# Side-chain changes in a minibinder against a Comamonas testosteroni mobilisation domain

A binder for this site must cover a largely aliphatic surface formed by helices while accommodating the asparagines and arginines that accompany it. The target is a bacterial mobilisation domain-containing protein from Comamonas testosteroni.

Target sequence: MKGEGGTLARFVREKLLQECTSLEQQRAVATYAETVYQLKKIGVNVNQIAFQLNSHQATGVEVLTGLRLVLVDLRLLADSHMDEVLR

Starting binder, 65 residues: MSKEVSEFLSEIFSLFSKVVSSSDLSESEKEQAISDVEELIELFPDDLTPENKELVDEFYRAVKK

In the starting model, binder helix 1 lies along target residues including Val46, Ala50, Leu53 and Leu67, while helix 2 meets target Arg68, Leu71, Leu74 and Arg75. All structures and outcomes here come from computation, and no affinity has been measured. Each variant is built on, and compared with, the parent sequence, meaning the best design up to that point.

## Ile34Val

Binder Ile34, in helix 2, has no persistent contact with the target. Shortening it to valine is predicted to be harmless but brings no gain, so the parent sequence stays. Val34 is likewise out of contact, which probably explains why the missing methyl group matters little.

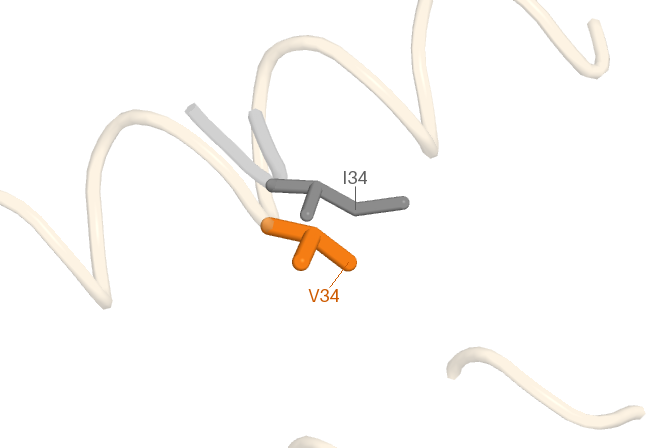
Ile34Val, with the old side chain gray and the new one orange; target residues, blue in close-ups, are too distant to appear here. Each close-up shows one of several predicted models, with close polar atoms joined by dashes; some don't hold up in repeat predictions, and the text doesn't count them.

## Leu15Ile/Asp47Val

Leu15 in binder helix 1 rests against target Ile49, Ala50 and Leu67, while binder Asp47 occupies a loop with no lasting target contact. The variant scores above the parent sequence, and both changes are carried forward.

Ile15 retains target Ala50 and Leu67, and Val47 stays off the interface. A β-branched side chain may fit better at position 15, or removing the loop's charge may help, but the contacts show no clear gain and neither change is tested alone.

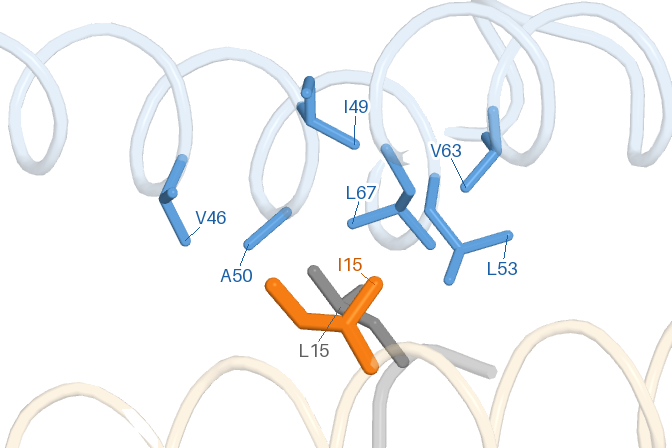
Leu15Ile among target Val46, Ile49, Ala50, Leu53, Val63 and Leu67.

## Phe44Leu

Phe44, in the loop after binder helix 2, leans on target Leu74. With leucine here, the design is expected to be a weaker binder, and phenylalanine is kept. Leu44 touches target Leu86 instead of Leu74, suggesting that hydrophobicity is not enough and that the ring's shape or reach matters.

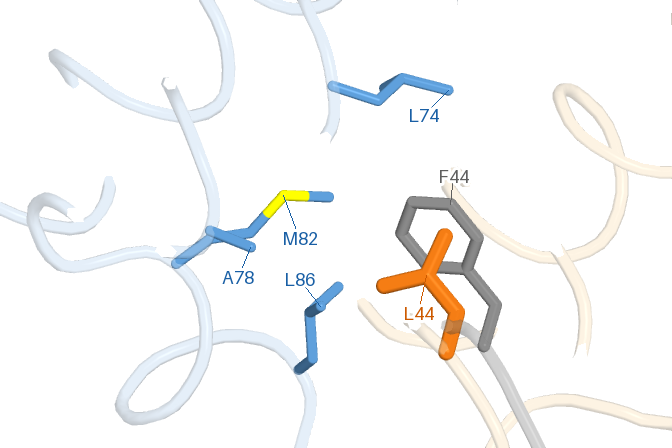
Phe44Leu with target Leu74, Ala78, Met82 and Leu86.

## Lys18Ala/Ala33Gln/Phe44Trp

In the parent sequence, Lys18 of helix 1 lies across target Leu53 and hydrogen-bonds to target Asn54. Ala33 of helix 2 grazes target Leu64, and loop residue Phe44 meets target Leu74. Together the changes are predicted to be very harmful, and they are discarded.

The variant cannot be placed reliably on the target, so its contacts are unknown. Alanine cannot supply the lysine's hydrogen bond, and glutamine or tryptophan may crowd the interface; any of these could contribute.

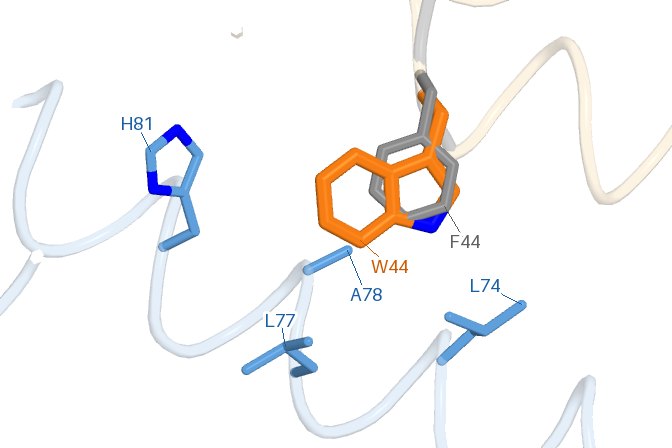
Phe44Trp superimposed on the parent's pose, with target Leu74, Leu77, Ala78 and His81.

## Asp36Lys/Glu39Val

Asp36 and Glu39 of binder helix 2 form salt bridges with target Arg68 and Arg75, respectively, and both touch target Leu71. This variant scores far below the parent sequence and is dropped.

No dependable complex emerges. A plausible cause is electrostatic: both carboxylates disappear, and a positive charge arrives beside the target's arginines. How much each change contributes is unresolved.

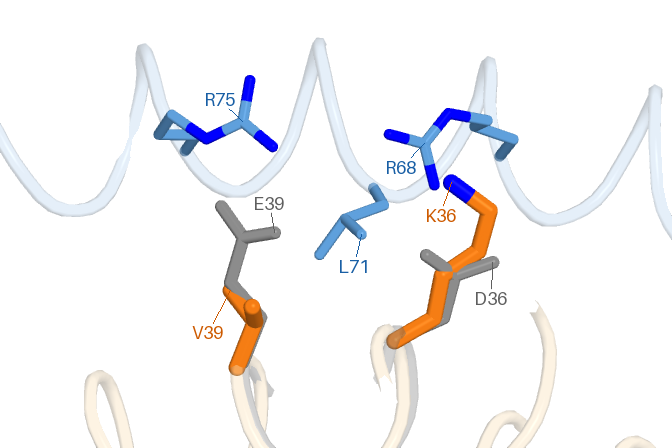
Asp36Lys/Glu39Val laid onto the parent's pose, facing target Arg68, Leu71 and Arg75.

## Glu4Lys/Lys18His/Glu39Asp

Glu4, early in binder helix 1, brushes target Tyr32. Binder Lys18 engages target Leu53 and Asn54, and binder Glu39 touches target Leu71 while pairing with Arg75. The combination is expected to reduce affinity and is not adopted.

Lys4 finds no stable partner, whereas His18 preserves both the packing and the hydrogen bond. Asp39, shorter by a methylene, loses the salt bridge and target Leu71, and only just reaches Arg75. That lost reach is the most visible explanation, although the accompanying changes may share the cost.

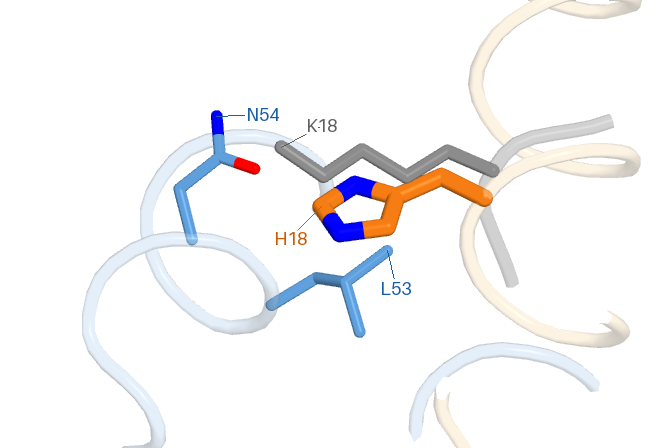
Lys18His beside target Leu53 and Asn54.

## Phe16Arg

Phe16 in binder helix 1 covers target Leu64 and Leu67. Arginine here gives a much poorer predicted binder, so the ring stays.

Arg16 keeps only target Leu67, and binder Leu25 loses its contact with target Gly60. Leucines offer nothing to compensate a partly buried charge, so the likely penalty combines desolvation of the guanidinium group with lost aromatic packing.

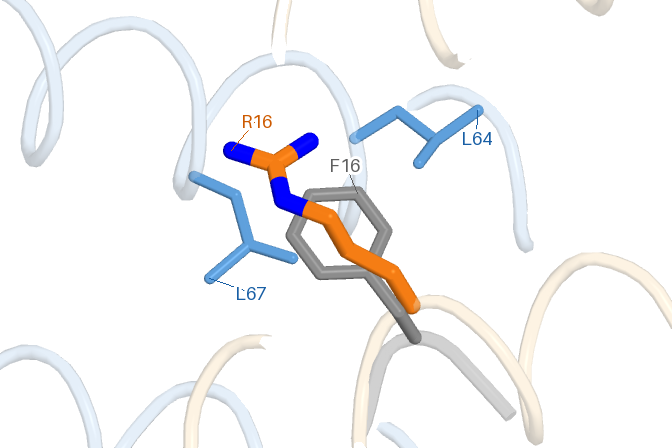
Phe16Arg against target Leu64 and Leu67.

## Glu4Met/Gln32Glu/Pro50Phe

Binder Glu4 makes only glancing contact with target Tyr32, Gln32 of helix 2 lies against target Arg68, and Pro50 of helix 3 has no regular target partner. The variant is expected to be a stronger binder and becomes the parent sequence.

Met4 now rests on target Leu39, Glu32 scarcely reaches target Arg68, and Phe50 remains off the interface. Methionine may extend the hydrophobic face of helix 1, a reasonable reading of the contacts but not one that this triple change can establish.

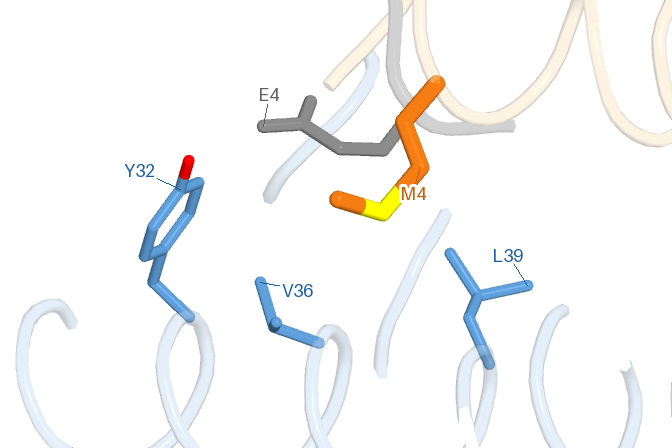
Glu4Met near target Tyr32, Val36 and Leu39.

## Leu40His

Leu40 of binder helix 2 sits against target Leu71. Histidine is predicted to be severely harmful, and leucine is retained. The modelling yields no trustworthy arrangement of the two chains. Because this is a single change, the loss belongs to position 40, where a polar, flat imidazole probably suits the aliphatic surroundings poorly.

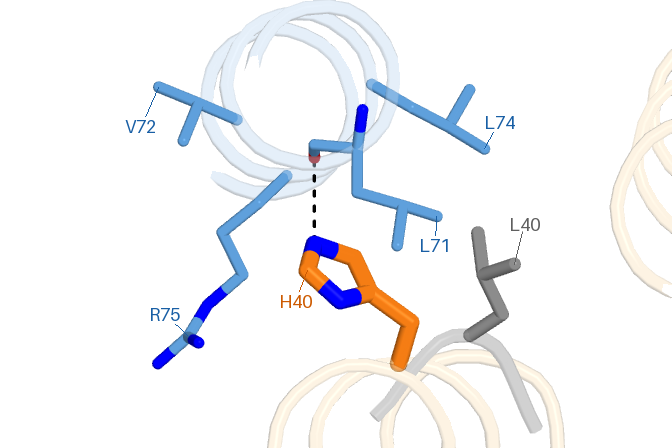
Leu40His with target Leu71, Val72, Leu74 and Arg75.

## Ile15Leu/Leu25Gln/Phe44Tyr

Binder Ile15 contacts target Ala50 and Leu67. In the binder's loops, Leu25 covers target Gly60 and Leu64, and Phe44 now spans target Leu74 and Leu86. The variant scores below the parent sequence, which stands.

Leu15 has the same partners as the isoleucine, but Gln25 loses target Gly60 and Tyr44 loses target Leu86. Added polarity at the two loop positions may weaken their packing, though a cost from restoring Leu15 cannot be excluded.

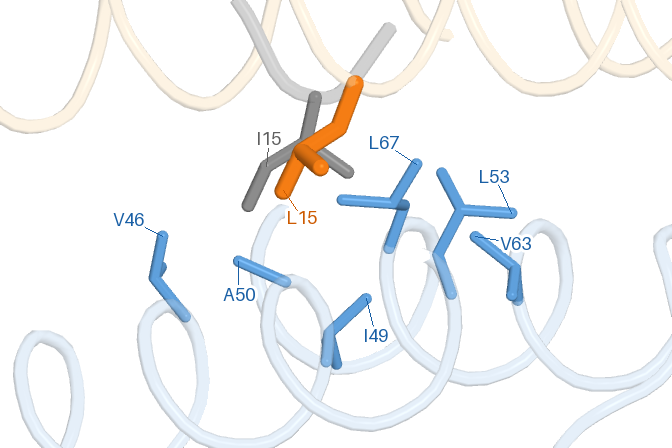
Ile15Leu among target Val46, Ile49, Ala50, Leu53, Val63 and Leu67.

## Val5Ala/Ile15Glu

Both positions lie in binder helix 1, Val5 touching target Leu86 and Ile15 touching target Ala50 and Leu67. The pair is expected to reduce affinity sharply and is rejected.

The binder has no well-defined placement in this model. Glutamate would bring a charge into a nonpolar patch, which seems the likelier difficulty, but alanine also removes packing surface.

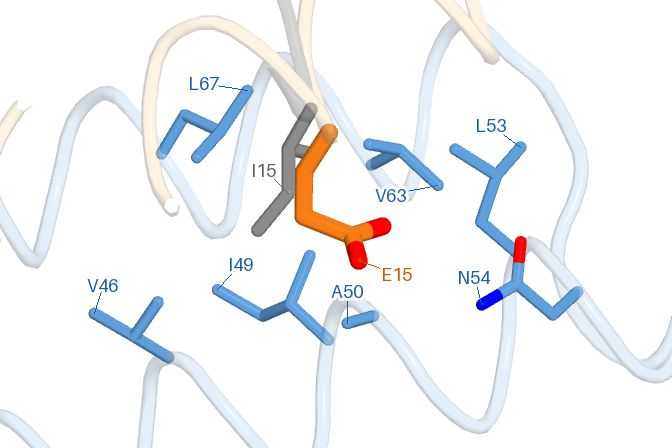
Ile15Glu overlaid on the parent's pose, with target residues including Val46, Ile49, Ala50 and Leu67.

## Val5Ile/Glu11Tyr

Binder Val5 meets target Leu86, and Glu11, further along helix 1, lies on target Val46. The variant scores about level with the parent sequence, and neither change is kept.

Tyr11 retains target Val46 and adds packing and a hydrogen bond with target Asn47. Ile5 merely skims target Leu39, while binder Met1 and Phe44 lose target Val85 and Leu86, respectively. These gains and losses may cancel.

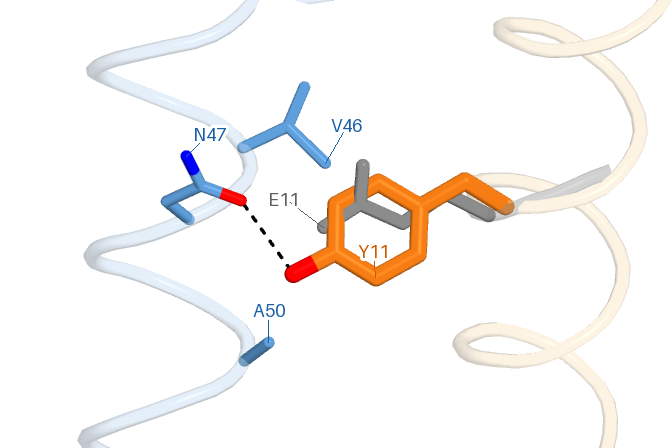
Glu11Tyr beside target Val46, Asn47 and Ala50.

## Asp36Leu

Binder Asp36 pairs with target Arg68 and touches target Leu71. Leucine is predicted to be harmless, without being helpful, so the parent sequence is unchanged.

Leu36 lies against both target residues, and binder Glu32 takes over the salt bridge to Arg68, while binder Val19 loses target Leu64. The aspartate thus appears dispensable in this background, perhaps because a neighbouring acid can stand in. The earlier Asp36Lys/Glu39Val variant had no acid at position 32.

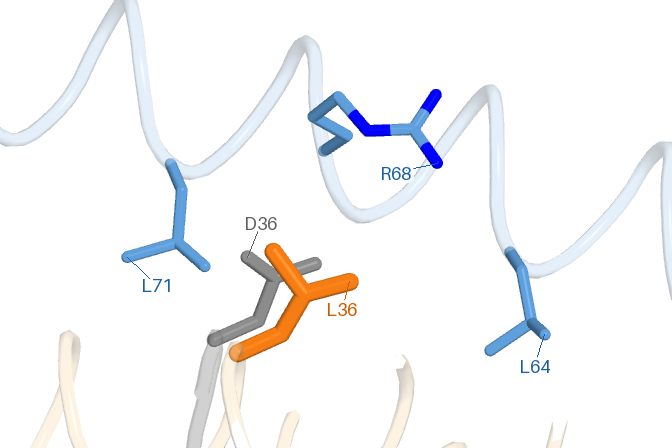
Asp36Leu with target Leu64, Arg68 and Leu71.

## Ser2Met/Ile15Trp/Glu29Trp

In binder helix 1, Ser2 has no consistent target contact and Ile15 sits on target Ala50 and Leu67. Glu29 of helix 2 lightly touches target Val61 and Leu64. The result is a far poorer predicted binder and is set aside.

No reliable binding geometry is obtained. An indole may be too large for the space around position 15 and could hold the helices apart, although the other two changes are not ruled out.

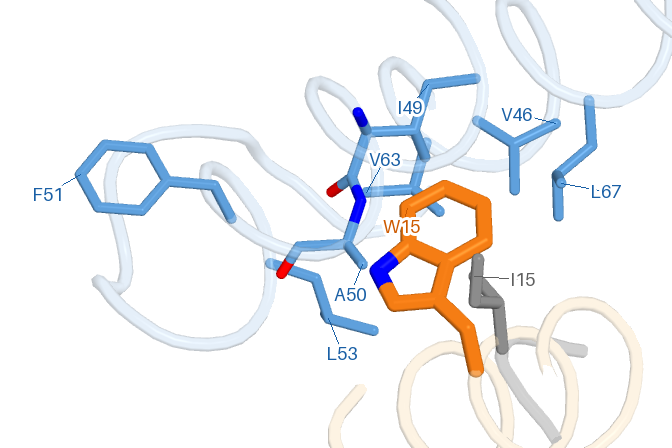
Ile15Trp placed on the parent's pose, with target residues including Ile49, Ala50, Leu53 and Leu67.

## Phe8Ile

Phe8 of binder helix 1 reaches target Leu39, Ile42, Gly43, Val46 and Leu74. Isoleucine is expected to enhance affinity, and the variant becomes the parent sequence.

Ile8 itself touches only target Leu39 and Gly43. Along the same helix, however, Met4 gains target Val36, Val5 gains target Leu39 and Ile15 gains target Ile49, while Val19 loses target Leu53. The smaller side chain may let the helix settle more closely. A residue with many contacts is therefore not necessarily the best fit.

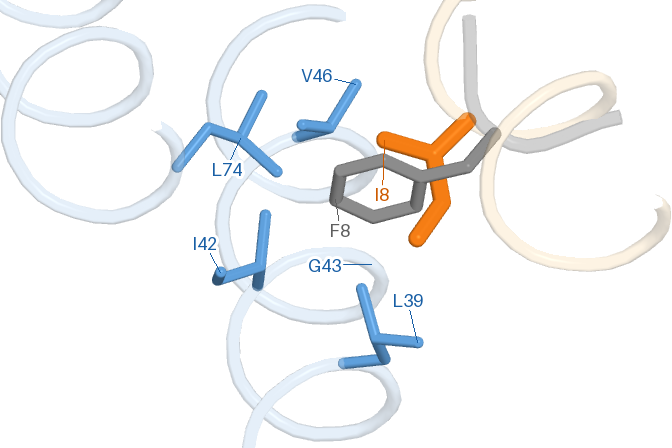
Phe8Ile with target Leu39, Ile42, Gly43, Val46 and Leu74.

## Val19Leu/Glu29Val

Val19, late in binder helix 1, nestles against target Gly60, Val63 and Leu64, and binder Glu29 grazes target Val61 and Leu64. This variant is expected to be a weaker binder and is not taken forward.

Both new residues keep the same partners. Binder Glu32 gains contact with target Leu64 and a salt bridge to Arg68, but binder Phe16 and Leu25 both lose Leu64. The larger Leu19 may displace these hydrophobic neighbours, though its effect is not separated from that of Val29.

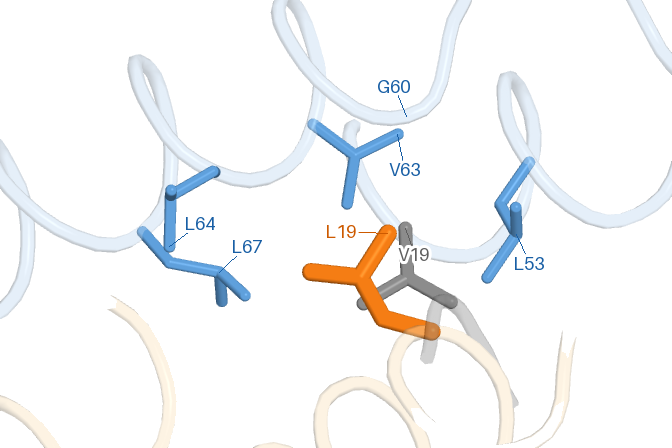
Val19Leu among target Leu53, Gly60, Val63, Leu64 and Leu67.

## Glu4Met/Phe8Ile/Leu15Ile/Gln32Glu/Asp47Val/Pro50Phe

The best design overall is the Phe8Ile variant, which carries these six changes. It scores far above the starting binder, and its interface is predicted with confidence.

Final sequence: MSKMVSEILSEIFSIFSKVVSSSDLSESEKEEAISDVEELIELFPDVLTFENKELVDEFYRAVKK

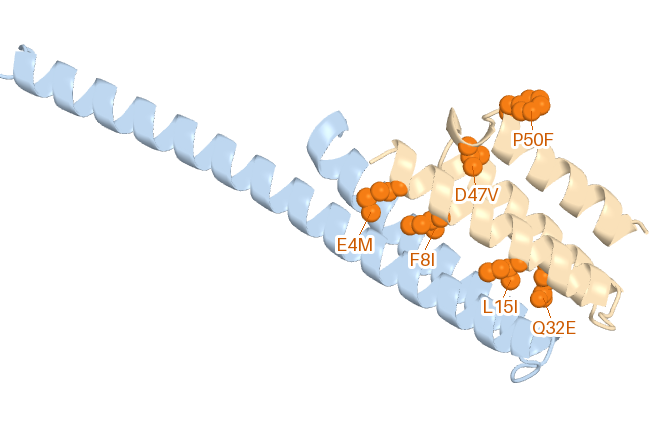
The final complex, with the target pale blue, the binder pale orange and side chains that differ from the start as orange spheres.

## What the predictions favor at this site

The predictions favor a continuous nonpolar face on binder helix 1, with side chains sized to fit. Met1, Met4, Val5 and Ile8 gather around target Leu39, and isoleucine is preferred to phenylalanine at position 8, opposite target Gly43. Binder Ile15, Phe16 and Val19, with loop residue Leu25, cover the region around target Ala50, Gly60, Leu64 and Leu67. Binder Leu40 and Phe44 extend this surface over target Leu71 and Leu74. Single changes support the choices at positions 8, 16, 40 and 44; evidence for the rest comes from combinations or contacts alone.

Among the binder's polar residues, the favored pattern is a glutamate at 39 long enough to reach target Arg75, an acid at 36 or 32 for target Arg68, and a hydrogen-bonding side chain at 18 for target Asn54. The clearest things to avoid are arginine at 16 and histidine at 40, followed by leucine at 44. Variants carrying glutamate or tryptophan at 15, leucine at 19, more polar residues at 25 and 44, or lysine at 36 with valine at 39 are also disfavored, although those changes are seen only in combination.